# Designing an antibody against an ASCH domain-containing protein

Target, an ASCH domain-containing protein: MKYNMNLNNGPFKSIKNGTKVIELRLNDEKRKLLKVGDEIEFTNRDTNEKLLVDIINLYNYASFDELYKHFDKIEMGYTADEVADPKDMETYYSKEEQEKYGVLGIKIKVKSRR

Starting antibody Fv: VH: QVQLQESGPGLVKPSETLSLTCTVSGFSIKFDRLHWVRQAPGKGLEWLGVINYEGITHYNTPFTSRLTISVDTSKNQFSLKLSSVTAADTAVYYCARSYNDDGYHWGQGTLVTVSS VL: EIVLTQSPDFQSVTPKEKVTITCRASQSVGMNLHWYQQKPDQSPKLLIKHAIVLQSGIPSRFSGSGSGTDFTLTINSLEAEDAATYYCQQVAGPLDTFGQGTKLEIK

All structures here are computed models, and the binding outcomes are predictions drawn from them, not measurements.

## L:V91N

Problem: The backbone of L:V91 hydrogen-bonds to target N6 and R45. (H: and L: mark the antibody's heavy and light chains, each numbered sequentially; target residues have no prefix.) How does asparagine fare here?

Solution: It underperforms the starting design in silico. L:N91 keeps those bonds and rests against R45, but H:D101 loses its salt bridge to R31, which may contribute.

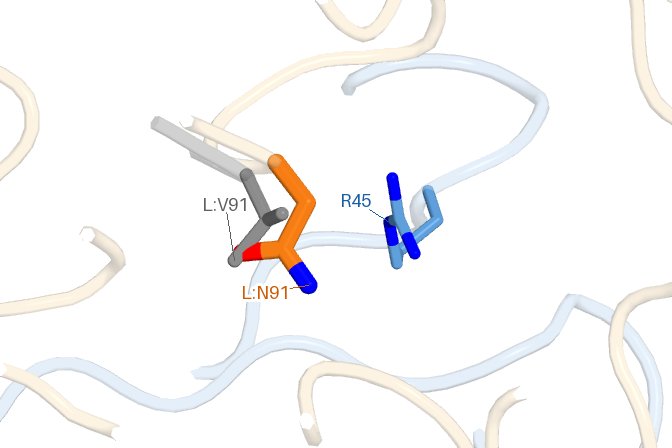
L:V91N beside R45, with the old side chain gray, the new one orange and target residues blue. Each close-up shows one of several predicted models, with close polar atoms joined by dashes; some don't hold up in repeat predictions, and the text doesn't count them.

## H:I56K

Problem: H:I56 lies against N9 and D46. What happens with a lysine near that aspartate?

Solution: The edit is predicted to diminish binding. H:K56 finds no lasting contact, so it probably gives up packing for nothing in return.

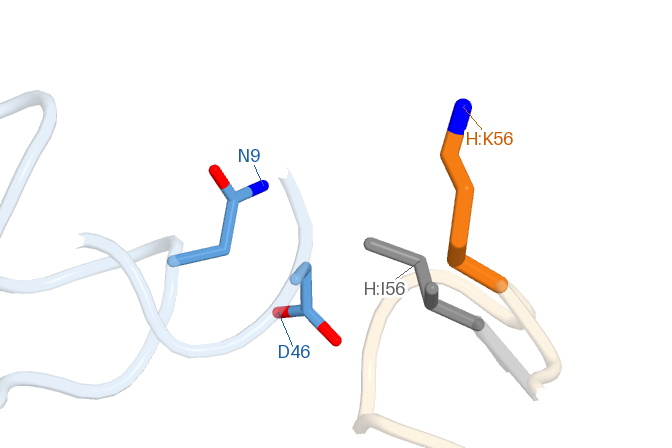
H:I56K with target N9 and D46.

## L:V53R

Problem: L:V53, in CDR-L2, touches the acidic D28. Does arginine suit this spot?

Solution: This variant underperforms in silico, despite new salt bridges to D28 and E97. Exposed ion pairs may be worth too little to offset losses elsewhere, including a hydrogen bond from H:H58 to D46.

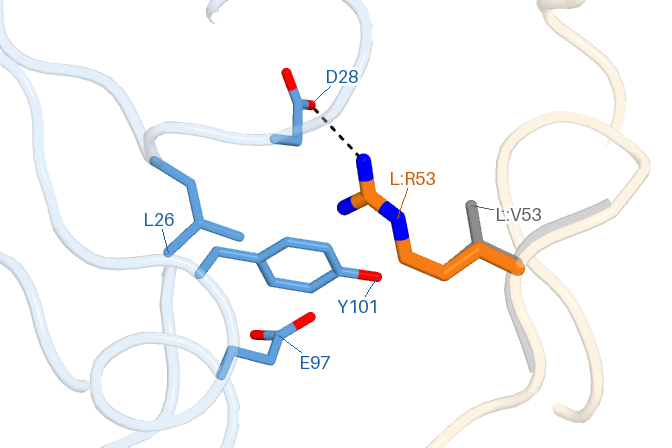
L:V53R with L26, D28, E97 and Y101, the old binder overlaid on the new pose.

## H:F31N

Problem: H:F31 packs against D88 and Y92, and its backbone bonds to N8 and Y92. What does trading its ring for an amide do?

Solution: Predicted binding is about the same, and the edit is not kept. H:N31 retains the N8 bond and meets P11, perhaps compensating for the lost packing.

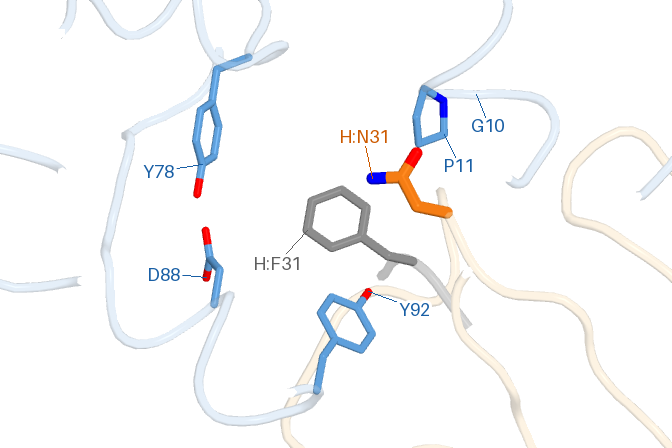
H:F31N with P11, Y78, D88 and Y92.

## L:K49S

Problem: Framework residue L:K49 only grazes L26, D28, Y93 and E97. Does shortening it to serine matter?

Solution: The variant is level with the starting design in silico and is set aside. Serine makes no persistent contact, and lysine apparently contributes little.

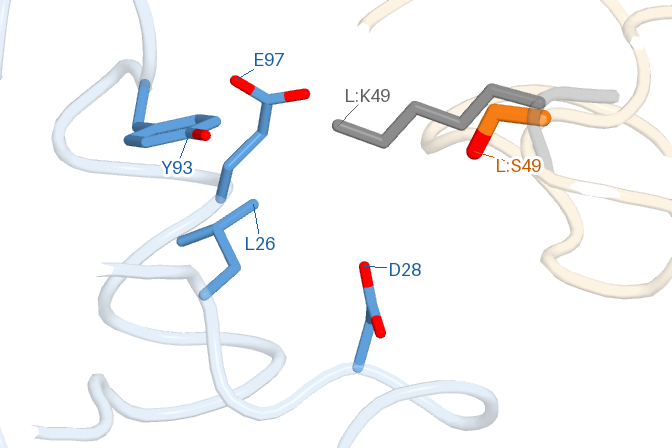
L:K49S with L26, D28, Y93 and E97.

## H:R97S

Problem: In CDR-H3, H:R97 bonds to the T91 backbone and leans on Y92. How does serine compare?

Solution: Serine is predicted to diminish binding. It no longer engages this target helix, and H:F31 also loses Y92, suggesting that the long arginine supports neighboring contacts.

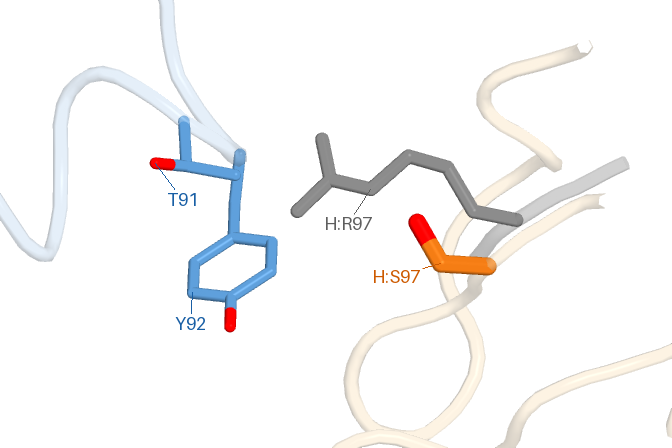
H:R97S with T91 and Y92.

## H:H58Y + H:D101T

Problem: H:H58 hydrogen-bonds to D46, while H:D101 bonds to the N6 backbone and pairs with R25 and R31. What follows from making them tyrosine and threonine?

Solution: The pair underperforms severely in silico, and the complex cannot be modeled reliably. Lost charge pairing or crowding at D46 could be responsible, but the edits cannot be judged separately.

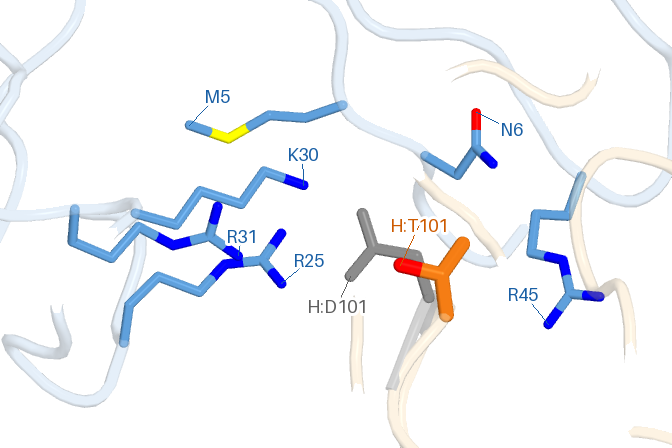
H:D101T with N6, R25, R31 and R45.

## H:N52K

Problem: H:N52, in CDR-H2, hydrogen-bonds to D46. What if it becomes a positively charged lysine?

Solution: Binding is predicted to diminish sharply. A salt bridge to D46 forms, but H:E54, H:I56 and H:H58 lose contacts with N9 or D46. The longer side chain probably disrupts a closely fitted loop.

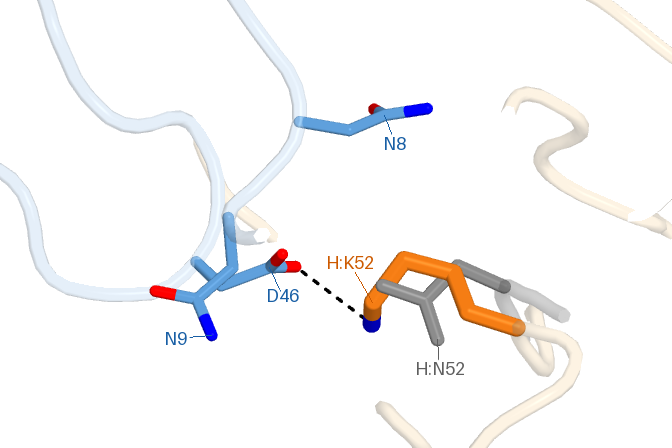
H:N52K with N8, N9 and D46.

## L:D96Q

Problem: L:D96, in CDR-L3, forms a salt bridge with R45. How does neutral glutamine do?

Solution: It underperforms by a wide margin in silico, leaving the binding arrangement uncertain. R45 also lies near the positive H:R33, so it likely needs the aspartate's countercharge.

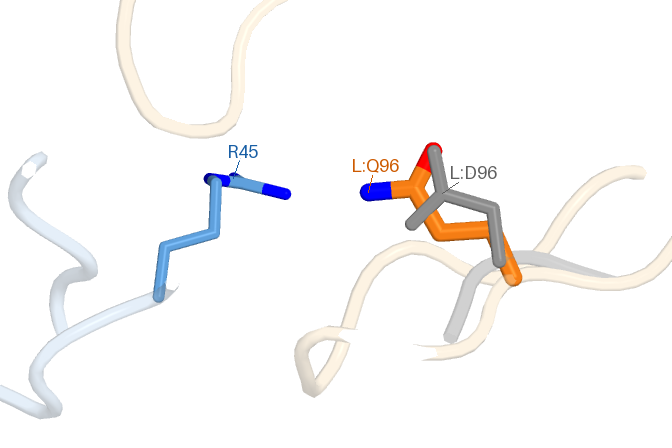
L:D96Q with target R45.

## H:R97V + L:H50Y

Problem: H:R97 engages T91 and Y92, and L:H50 rests on target K30. What do valine and tyrosine, respectively, bring?

Solution: Together they are predicted to diminish binding. L:Y50 still touches K30, but H:V97 has no stable contact and H:F31 again loses Y92. The resemblance to H:R97S points to the missing arginine, though the tyrosine's own effect is unknown.

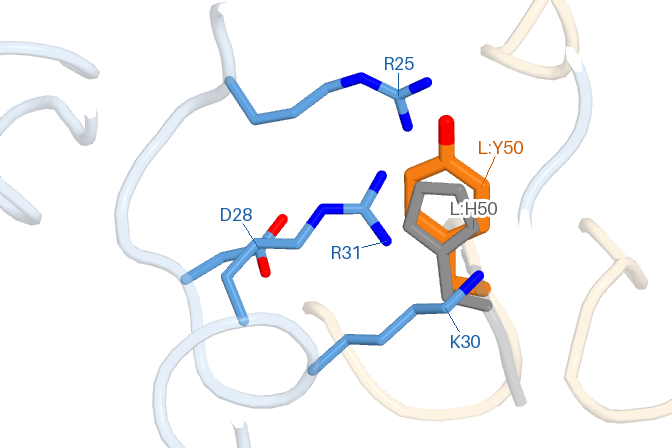
L:H50Y with R25, D28, K30 and R31.

## H:Y99V

Problem: H:Y99 nestles against M89, Y92 and Y93. How does a compact hydrophobic valine fit?

Solution: Valine underperforms in silico, so the starting design remains the best design so far. H:V99 reaches only Y92, suggesting that this patch calls for a broad ring.

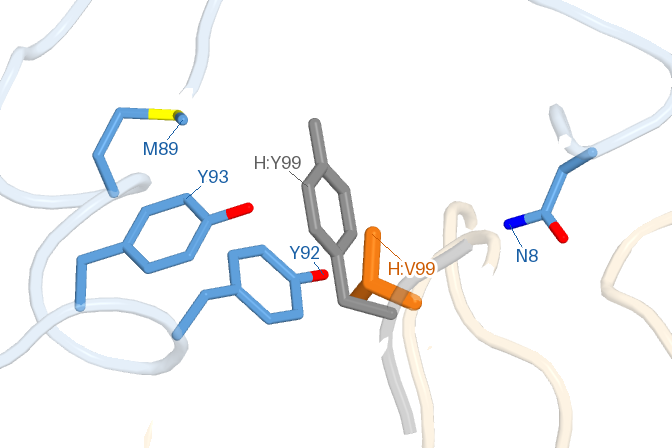
H:Y99V with N8, M89, Y92 and Y93.

## H:N100H + L:P94T

Problem: H:N100 touches L7 and hydrogen-bonds with N8 and R45, while L:P94 touches N48. What changes with histidine and threonine in their places?

Solution: The variant outperforms the starting design in silico, and both edits carry forward. H:H100 keeps the old contacts and adds packing against N8, P11 and R25, while L:T94 meets D46. The ring plausibly fills its site more fully, although neither edit is tested alone.

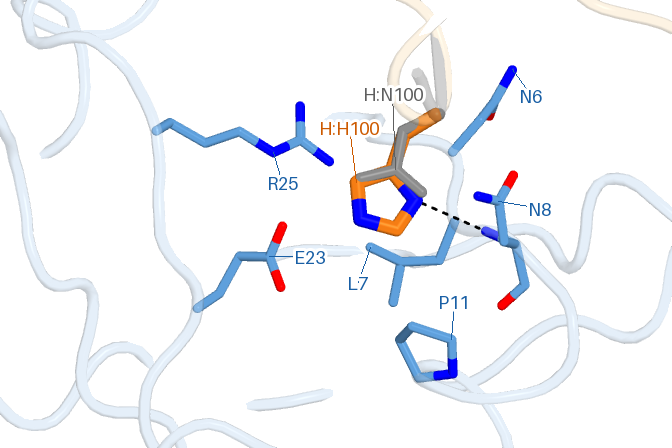
H:N100H with L7, N8, P11 and R25.

## L:N32D

Problem: L:N32, in CDR-L1, brushes N6 and target K30. What does a negative charge do here?

Solution: It is predicted to boost binding and joins the best design so far. L:D32 hydrogen-bonds to N6 and forms a salt bridge with K30. Being nearly the shape of asparagine, aspartate likely adds attraction without crowding.

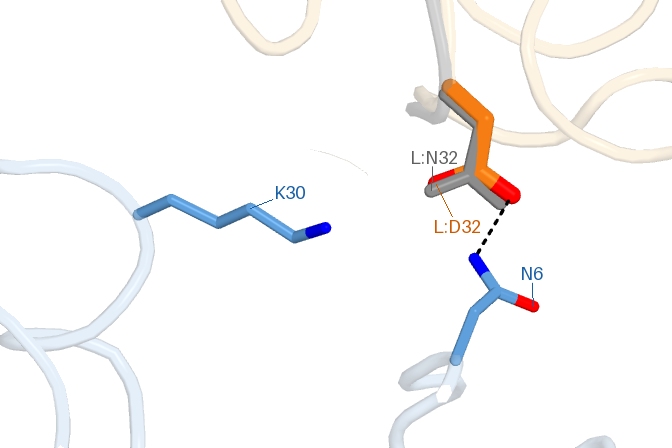
L:N32D with target N6 and K30.

## H:D32S

Problem: H:D32 packs against Y92 and bonds to it through both backbone and side chain. How does the smaller serine perform?

Solution: In silico, it underperforms the best design so far. The hydrogen bonds survive, but the packing goes, and H:H105 loses its bond to the Y92 backbone. A looser hold on Y92 may be the cause.

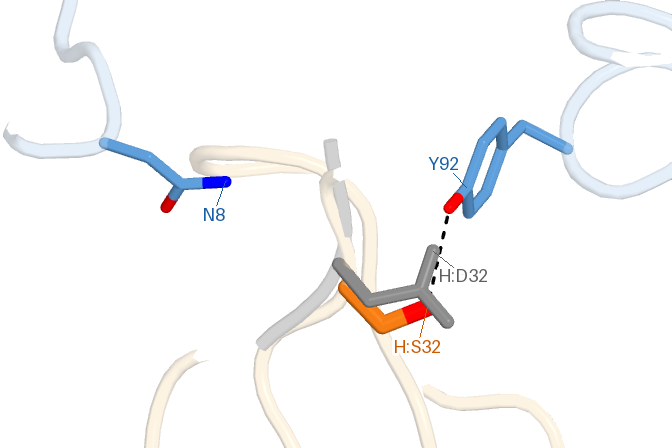
H:D32S with N8 and Y92.

## H:S28I

Problem: H:S28, in CDR-H1, scarcely reaches Y92. What comes of a bulkier isoleucine?

Solution: This edit is predicted to boost binding and is kept. H:I28 has no lasting target contact, but H:I29 now meets D88 and T91, and H:F31 meets P11, while H:R97 loses hydrogen bonds. The benefit may be indirect, through a resettled loop.

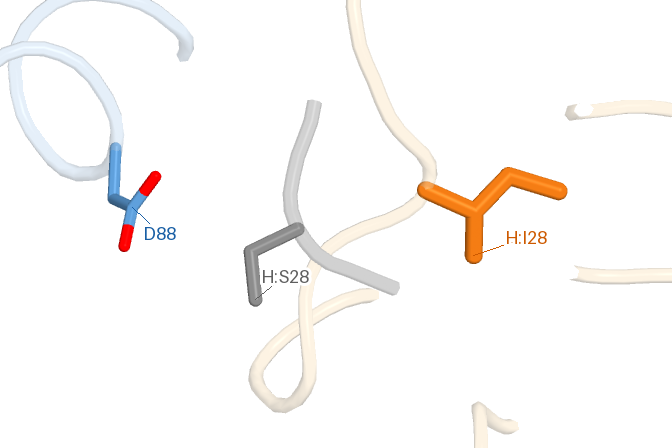
H:S28I with target D88.

## H:H100N + L:T94P

Problem: H:H100 packs among L7, N8, P11 and R25, while L:T94 now only skims R45 and D46. With L:N32D and H:S28I in place, what does restoring asparagine and proline do?

Solution: The reversal greatly underperforms the best design so far in silico. H:N100 keeps the hydrogen bonds but packs only against L7, and L:P94 hardly reaches R45. This suggests that the histidine's packing matters, though the two positions again change together.

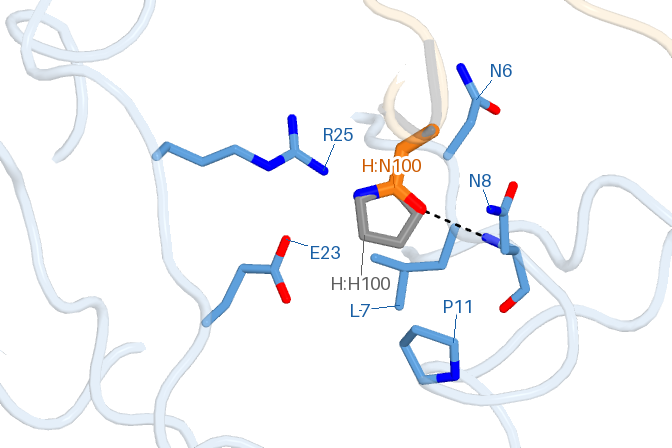
H:H100N with L7, N8, P11 and R25.

## What this target wants

The best design overall carries H:S28I + H:N100H + L:N32D + L:P94T. It far outperforms the starting design in silico, with a confidently modeled interface.

Its sequence: VH: QVQLQESGPGLVKPSETLSLTCTVSGFIIKFDRLHWVRQAPGKGLEWLGVINYEGITHYNTPFTSRLTISVDTSKNQFSLKLSSVTAADTAVYYCARSYHDDGYHWGQGTLVTVSS VL: EIVLTQSPDFQSVTPKEKVTITCRASQSVGMDLHWYQQKPDQSPKLLIKHAIVLQSGIPSRFSGSGSGTDFTLTINSLEAEDAATYYCQQVAGTLDTFGQGTKLEIK

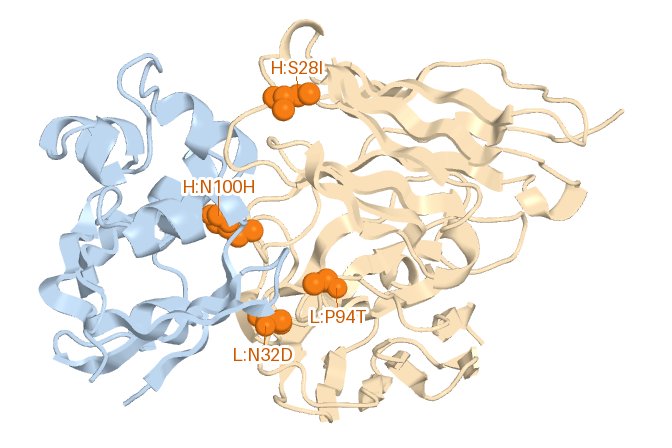
The final complex, target pale blue and binder pale orange, with side chains that differ from the start as orange spheres.

The predictions favor short acidic side chains facing the target's basic residues: L:D96 at R45, L:D32 at K30 and probably H:D101 at R25. Around Y92, they favor an aromatic ring at H:99, a long arginine at H:97 and aspartate at H:32, with isoleucine at H:28 apparently helping indirectly. They also prefer histidine at H:100, lying across L7, N8, P11 and R25, in combination with threonine at L:94. H:31 and L:49 tolerate the substitutions tried.

The models argue against neutralizing L:D96 or shrinking H:R97 and H:Y99. They also disfavor long positive side chains at H:52, H:56 and L:53, despite the acidic residues nearby. A new salt bridge appears to help only when the surrounding fit largely survives.